# Refining a minibinder against MraZ

The target was the transcriptional regulator MraZ from Herpetosiphon: MFLGEYEHTVDEKGRLAIPAKFRAGLAEGLVLTRGFDQNLLLYPMPVWRELAARINALPITQPSARNLRRLMFAGASDLGLDKQGRIVLPPNLRQYATITNQAVVTGMDSFIEIWSAERWQTVLDSFADEAPALAEHVSAFGI

The starting design was an 86-residue minibinder: GEDEPPKVFLEVVDLLLEMGMPGAVPVLYEELHEEFPPGSDAKTKEAVLRRLARGYARRAEITGSERDRRLAEVYAEAAERVRAAQ

The site combined nonpolar surfaces with flanking charges. Binder helix 1 lay against target Leu51, Ile55, Leu58 and Leu68, the following loop and helix 2 covered target Phe36, and salt bridges reached target Arg54 and Asp37. All structures and effects on binding were computed, not measured. Each trial mutated the incumbent, the best binder so far.

## Trial 1: p.Gly23Arg and p.Arg67Leu

Binder Gly23, in helix 2, grazed target Phe36 and Asp37, while binder Arg67, in helix 4, had no steady partner. Here p.Gly23Arg with p.Arg67Leu greatly raised predicted binding, and the variant became the incumbent.

Arg23 lay against target Phe36 and His137 and formed a salt bridge with target Asp37, which lost its bridge to binder Arg58. Leu67 met target Phe127. Both charge pairing and nonpolar burial plausibly helped, although their contributions could not be separated.

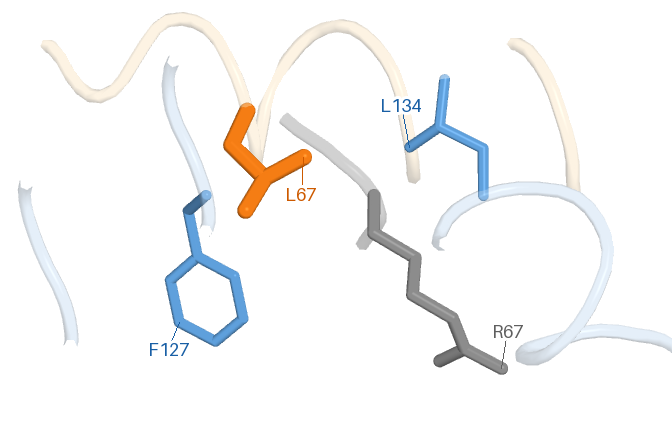
The p.Arg67Leu site, with the old side chain superimposed in gray, the new one in orange, and target Phe127 and Leu134 in blue. The close-ups each come from a single predicted structure, whose polar contacts are dashed; the description keeps to bonds found in a majority of the models.

## Trial 2: p.Val12Leu and p.Tyr75Glu

Binder Val12, in helix 1, touched target Ser64 and Leu68. Binder Tyr75, in helix 4, rested on target His137, Val138 and Phe141 and hydrogen-bonded to the His137 backbone. With p.Val12Leu and p.Tyr75Glu applied, predicted binding was sharply reduced, and the incumbent stayed.

No reliable bound arrangement emerged. Glutamate probably suited the tyrosine's largely nonpolar surroundings poorly, but the larger leucine may also have interfered.

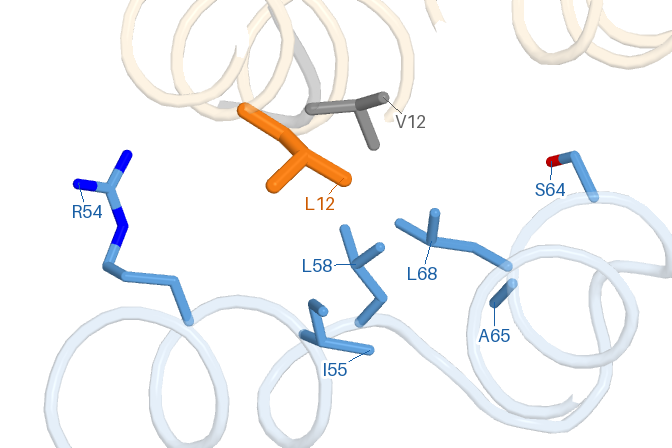
The p.Val12Leu site among target Ile55, Leu58, Ser64 and Leu68.

## Trial 3: p.Ala78Gly

Binder Ala78, in helix 4, only brushed target Ile143. The modelled grip of the p.Ala78Gly variant loosened greatly, and it was discarded.

The binder could not be placed with confidence. So marginal a contact hardly explained the loss; glycine, with its flexible backbone, may have destabilized the helix.

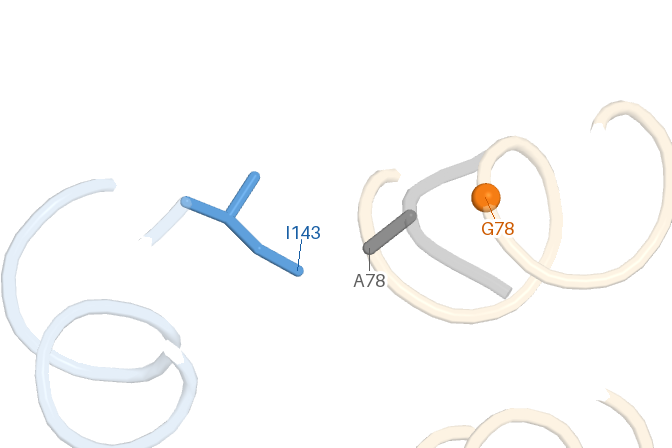
The p.Ala78Gly variant overlaid on the incumbent beside target Ile143.

## Trial 4: p.Glu11Ala and p.Leu67Arg

Binder Glu11, in helix 1, formed a salt bridge with target Arg54 and touched target Leu58; binder Leu67 contacted target Phe127. Here p.Glu11Ala with p.Leu67Arg steeply lowered predicted binding, and neither was kept.

The binder shifted, leaving Ala11 scarcely reaching target Leu58 and Arg67 without a lasting partner. Binder Leu15 also parted from target Leu68. Losing the salt bridge, the nonpolar contacts or both could have been responsible.

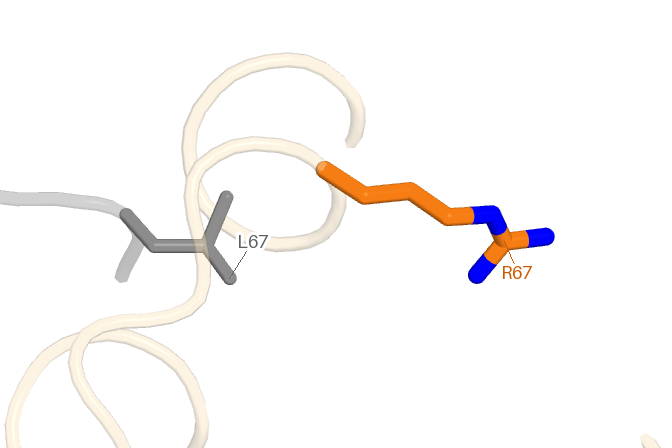
The p.Leu67Arg site with both binders superimposed and no target residue near enough to draw.

## Trial 5: p.Leu28Arg and p.Ala78Gly

Binder Leu28, in helix 2, lay against target Asn67, and binder Ala78 skimmed target Ile143. With p.Leu28Arg and p.Ala78Gly applied, binding was expected to be much weaker, so the incumbent remained.

The complex had no dependable geometry. Because p.Ala78Gly alone had already caused a large loss, the arginine's effect could not be judged.

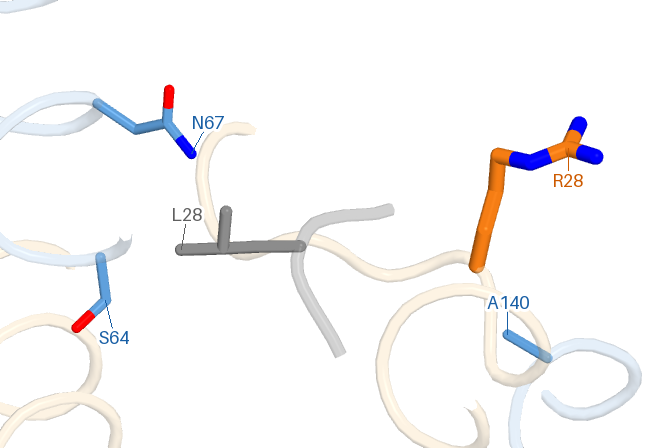
The p.Leu28Arg site overlaid on the incumbent near target Ser64, Asn67 and Ala140.

## Trial 6: p.Ala24Phe and p.Tyr75His

Binder Ala24, in helix 2, sat against target Phe36, while binder Tyr75 engaged target His137, Val138 and Phe141. The predicted grip of the variant carrying p.Ala24Phe and p.Tyr75His loosened severely, and it was set aside.

Its placement was uncertain. Phenylalanine may have crowded a space suited to a methyl group, and the smaller, more polar histidine may have replaced tyrosine poorly.

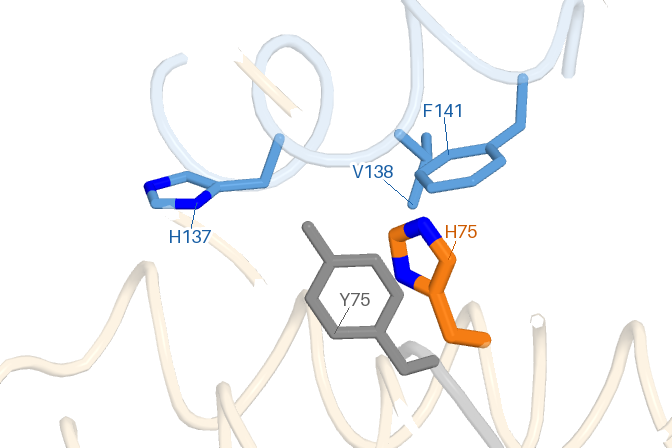
The p.Tyr75His site overlaid on the incumbent beside target His137, Val138 and Phe141.

## Trial 7: p.Leu67Asn

Binder Leu67 rested on the ring of target Phe127. Here p.Leu67Asn greatly lowered computed binding, and leucine was retained.

No convincing binding mode was found. Asparagine is roughly leucine's size but polar, so this single mutation suggested that the position needed nonpolar character.

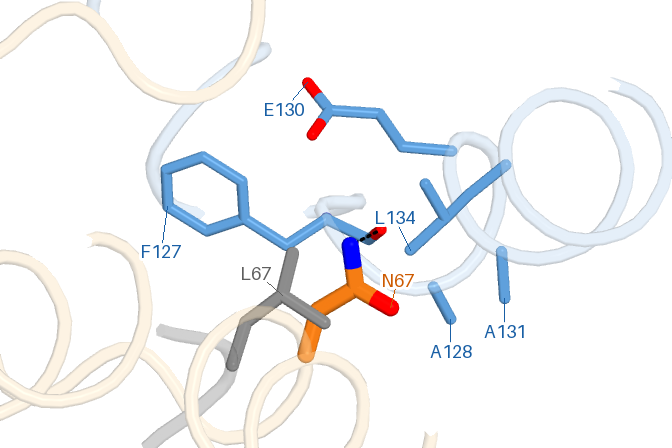
The p.Leu67Asn site near target Phe127, Glu130 and Leu134.

## Trial 8: p.Glu11Ala and p.Val27Glu

Binder Glu11 engaged target Arg54 and Leu58, and binder Val27, in helix 2, helped cover target Phe36. With p.Glu11Ala and p.Val27Glu applied, modelled binding was strongly reduced, and both were dropped.

In the shifted complex, the salt bridge at position 11 was gone, Glu27 had no steady contact, and binder Pro26 and Tyr29 left target Phe141. A carboxylate probably made a poor cover for an aromatic ring, although p.Glu11Ala was never tested alone.

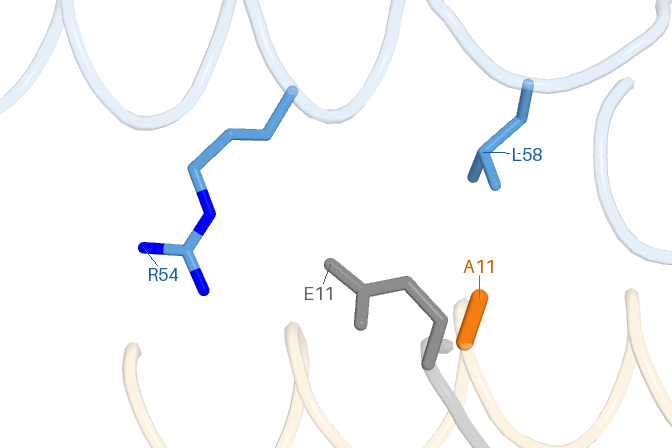
The p.Glu11Ala site beside target Arg54 and Leu58.

## Trial 9: p.Leu67Gln and p.Val74Leu

Along binder helix 4, Leu67 touched target Phe127 and Val74 touched target Leu134. The computed grip of the variant with p.Leu67Gln and p.Val74Leu loosened greatly, leaving the incumbent in place.

The binder moved, neither new side chain held a contact, and binder Met19 lost its backbone hydrogen bond to target Tyr43. This fitted a nonpolar preference at position 67, though extra bulk at 74 may have contributed.

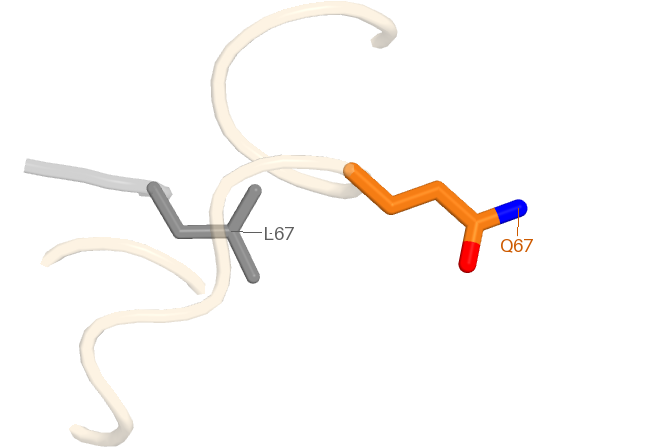
The p.Leu67Gln site with both binders superimposed and no target residue within drawing range.

## Trial 10: p.Val27Leu and p.Tyr75Phe

Binder Val27 contacted target Phe36, while binder Tyr75 combined ring packing with a hydrogen bond to the target His137 backbone. Here p.Val27Leu with p.Tyr75Phe sharply lowered predicted binding, and neither was adopted.

No trustworthy complex resulted. Phenylalanine lacks the hydroxyl needed for that bond, and leucine may have fitted less well than valine; either could explain the loss.

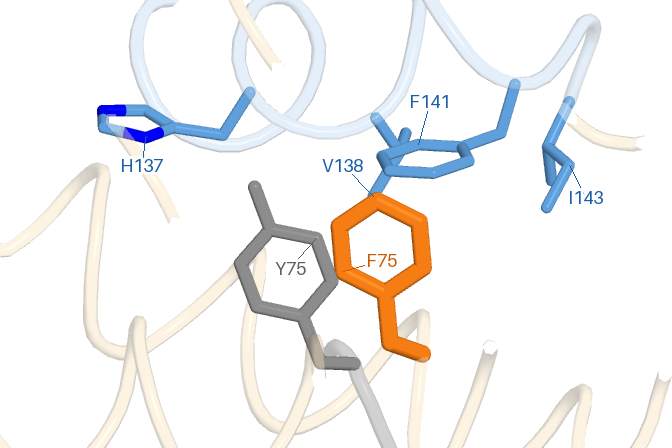
The p.Tyr75Phe site overlaid on the incumbent among target His137, Val138, Phe141 and Ile143.

## Trial 11: p.Glu34Ser

Binder Glu34, in helix 2, made no persistent contact with the target. With p.Glu34Ser applied, predicted binding was enhanced, and this variant became the incumbent.

Ser34 also lacked a partner. Elsewhere, binder Phe9 and Leu28 reached target Ser64, while binder Arg70 left target Leu134. The benefit was presumably indirect.

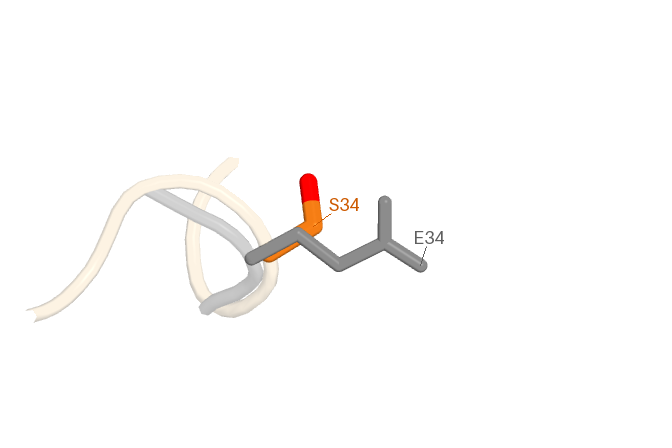
The p.Glu34Ser site, with no target residue close enough to show.

## Trial 12: p.Pro6Val and p.Asp41Gln

Neither binder Pro6, in helix 1, nor binder Asp41, in helix 3, steadily touched the target. The modelled grip of the variant with p.Pro6Val and p.Asp41Gln tightened, and both mutations joined the incumbent.

The new residues likewise stayed clear of steady contact. Binder Pro5 gained target Gln62, while binder Phe9 and Leu28 released target Ser64. Replacing proline may have adjusted the start of helix 1, but the contacts did not establish a cause.

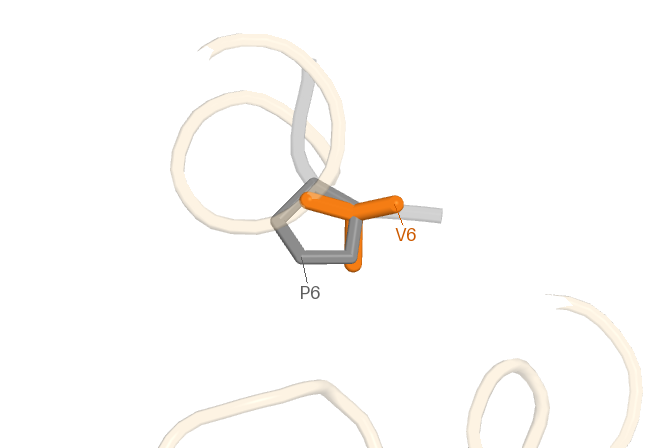
The p.Pro6Val site, with no target residue near enough to include.

## Trial 13: p.Arg70Asn

Binder Arg70, in helix 4, formed a salt bridge with target Glu130. Here p.Arg70Asn kept predicted binding roughly steady, and the incumbent was retained.

Asn70 lay against target Leu134 instead. Either the bridge contributed little, as is common for solvent-exposed pairs, or the new contact offset its loss.

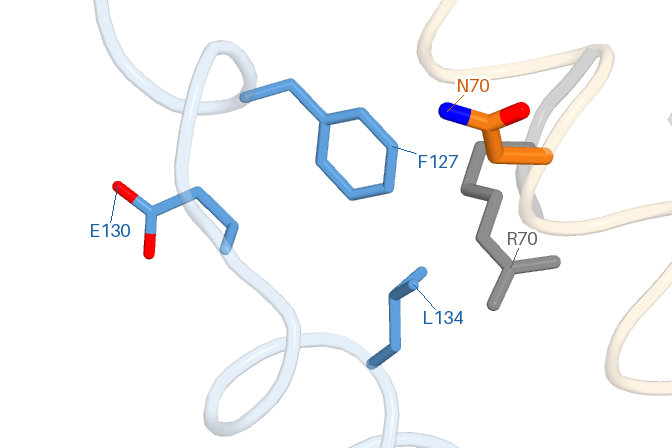
The p.Arg70Asn site near target Phe127, Glu130 and Leu134.

## Trial 14: p.Val8His

Binder Val8, in helix 1, nestled against target Pro59 and Gln62. With p.Val8His applied, computed binding was reduced, and valine stayed.

His8 kept both partners, but binder Pro5 lost target Gln62. The larger, more polar ring probably fitted this surface less snugly.

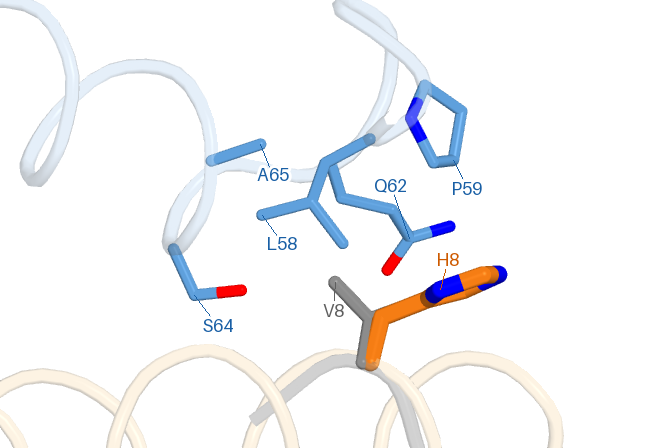
The p.Val8His site beside target Leu58, Pro59 and Gln62.

## Trial 15: p.Val12Ile and p.Leu52Tyr

Binder Val12 touched target Ser64 and Leu68, and binder Leu52, in helix 3, met target Phe141. The predicted grip of the variant with p.Val12Ile and p.Leu52Tyr loosened greatly, and it was rejected.

Both positions kept their partners, and Ile12 added target Leu58, yet binder Leu15 and Met19 lost target Leu68. Added bulk at either site may have disturbed the seating of helix 1.

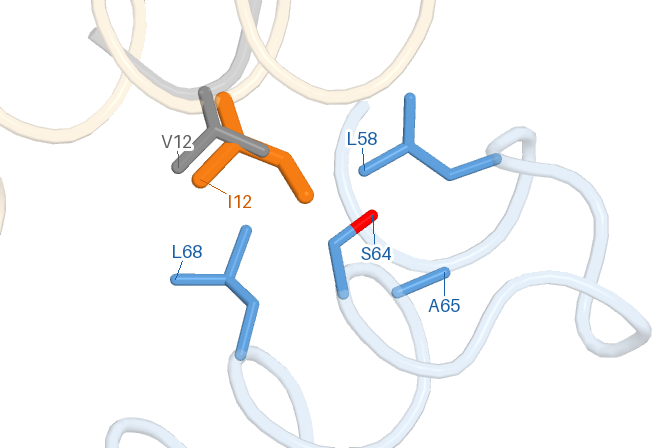
The p.Val12Ile site among target Leu58, Ser64, Ala65 and Leu68.

## Trial 16: p.Gly20Tyr and p.Arg23His

Binder Gly20, in the loop after helix 1, grazed target Leu41 and Phe111. Binder Arg23 contacted target Phe36 and His137 and paired with target Asp37. Here p.Gly20Tyr with p.Arg23His greatly lowered modelled binding, and neither was kept.

Tyr20 met target Phe111. His23 touched target Phe36 and Asp37 but lacked the salt bridge and the His137 contact. Despite new contacts along helix 4, binder Met19 lost its links to target Tyr43 and Leu68. Lost charge, a distorted loop or both were plausible causes.

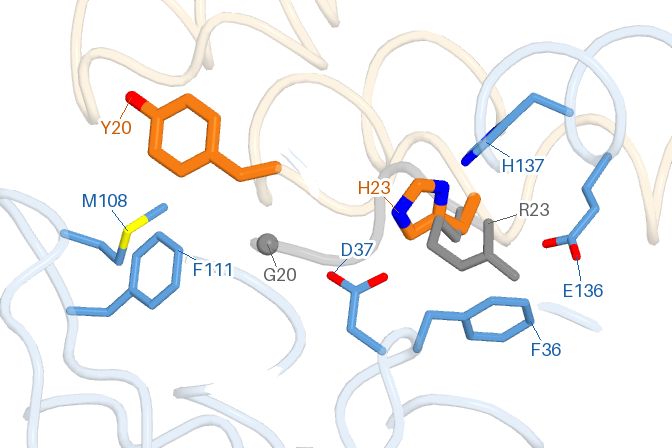
The p.Arg23His and p.Gly20Tyr sites near target Phe36, Asp37, Phe111 and His137.

## The final design and the target's preferences

The best design came from trial 12 and carried p.Pro6Val, p.Gly23Arg, p.Glu34Ser, p.Asp41Gln and p.Arg67Leu. It had a confidently modelled interface and was predicted to bind far better than the start.

Its sequence was: GEDEPVKVFLEVVDLLLEMGMPRAVPVLYEELHSEFPPGSQAKTKEAVLRRLARGYARRAEITGSELDRRLAEVYAEAAERVRAAQ

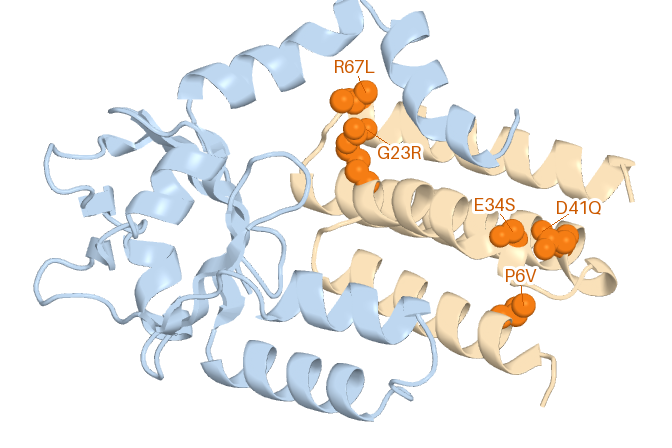
The final complex, with the target pale blue, the binder pale orange and the side chains changed from the start as orange spheres.

The predictions favored closely fitted nonpolar surfaces. Binder Val12, Leu15, Leu16 and Met19 gathered around target Leu68; binder Met21, Ala24 and Val27 covered target Phe36; and binder Pro26, Tyr29, Val48, Leu49 and Leu52 surrounded target Phe141. Single mutations supported compact valine at binder position 8, helix-forming alanine at 78 and nonpolar leucine at 67, facing target Phe127.

Evidence from paired mutations was less decisive, but pointed to keeping binder Arg23 opposite target Asp37, binder Glu11 near target Arg54 and Leu58, and binder Tyr75 with both ring and hydroxyl. Binder position 70 tolerated losing its charge, and positions without steady contacts offered room for improvement. Overall, the predictions favored avoiding polar replacements at nonpolar contacts, glycine at position 78, and extra bulk where small side chains already fitted.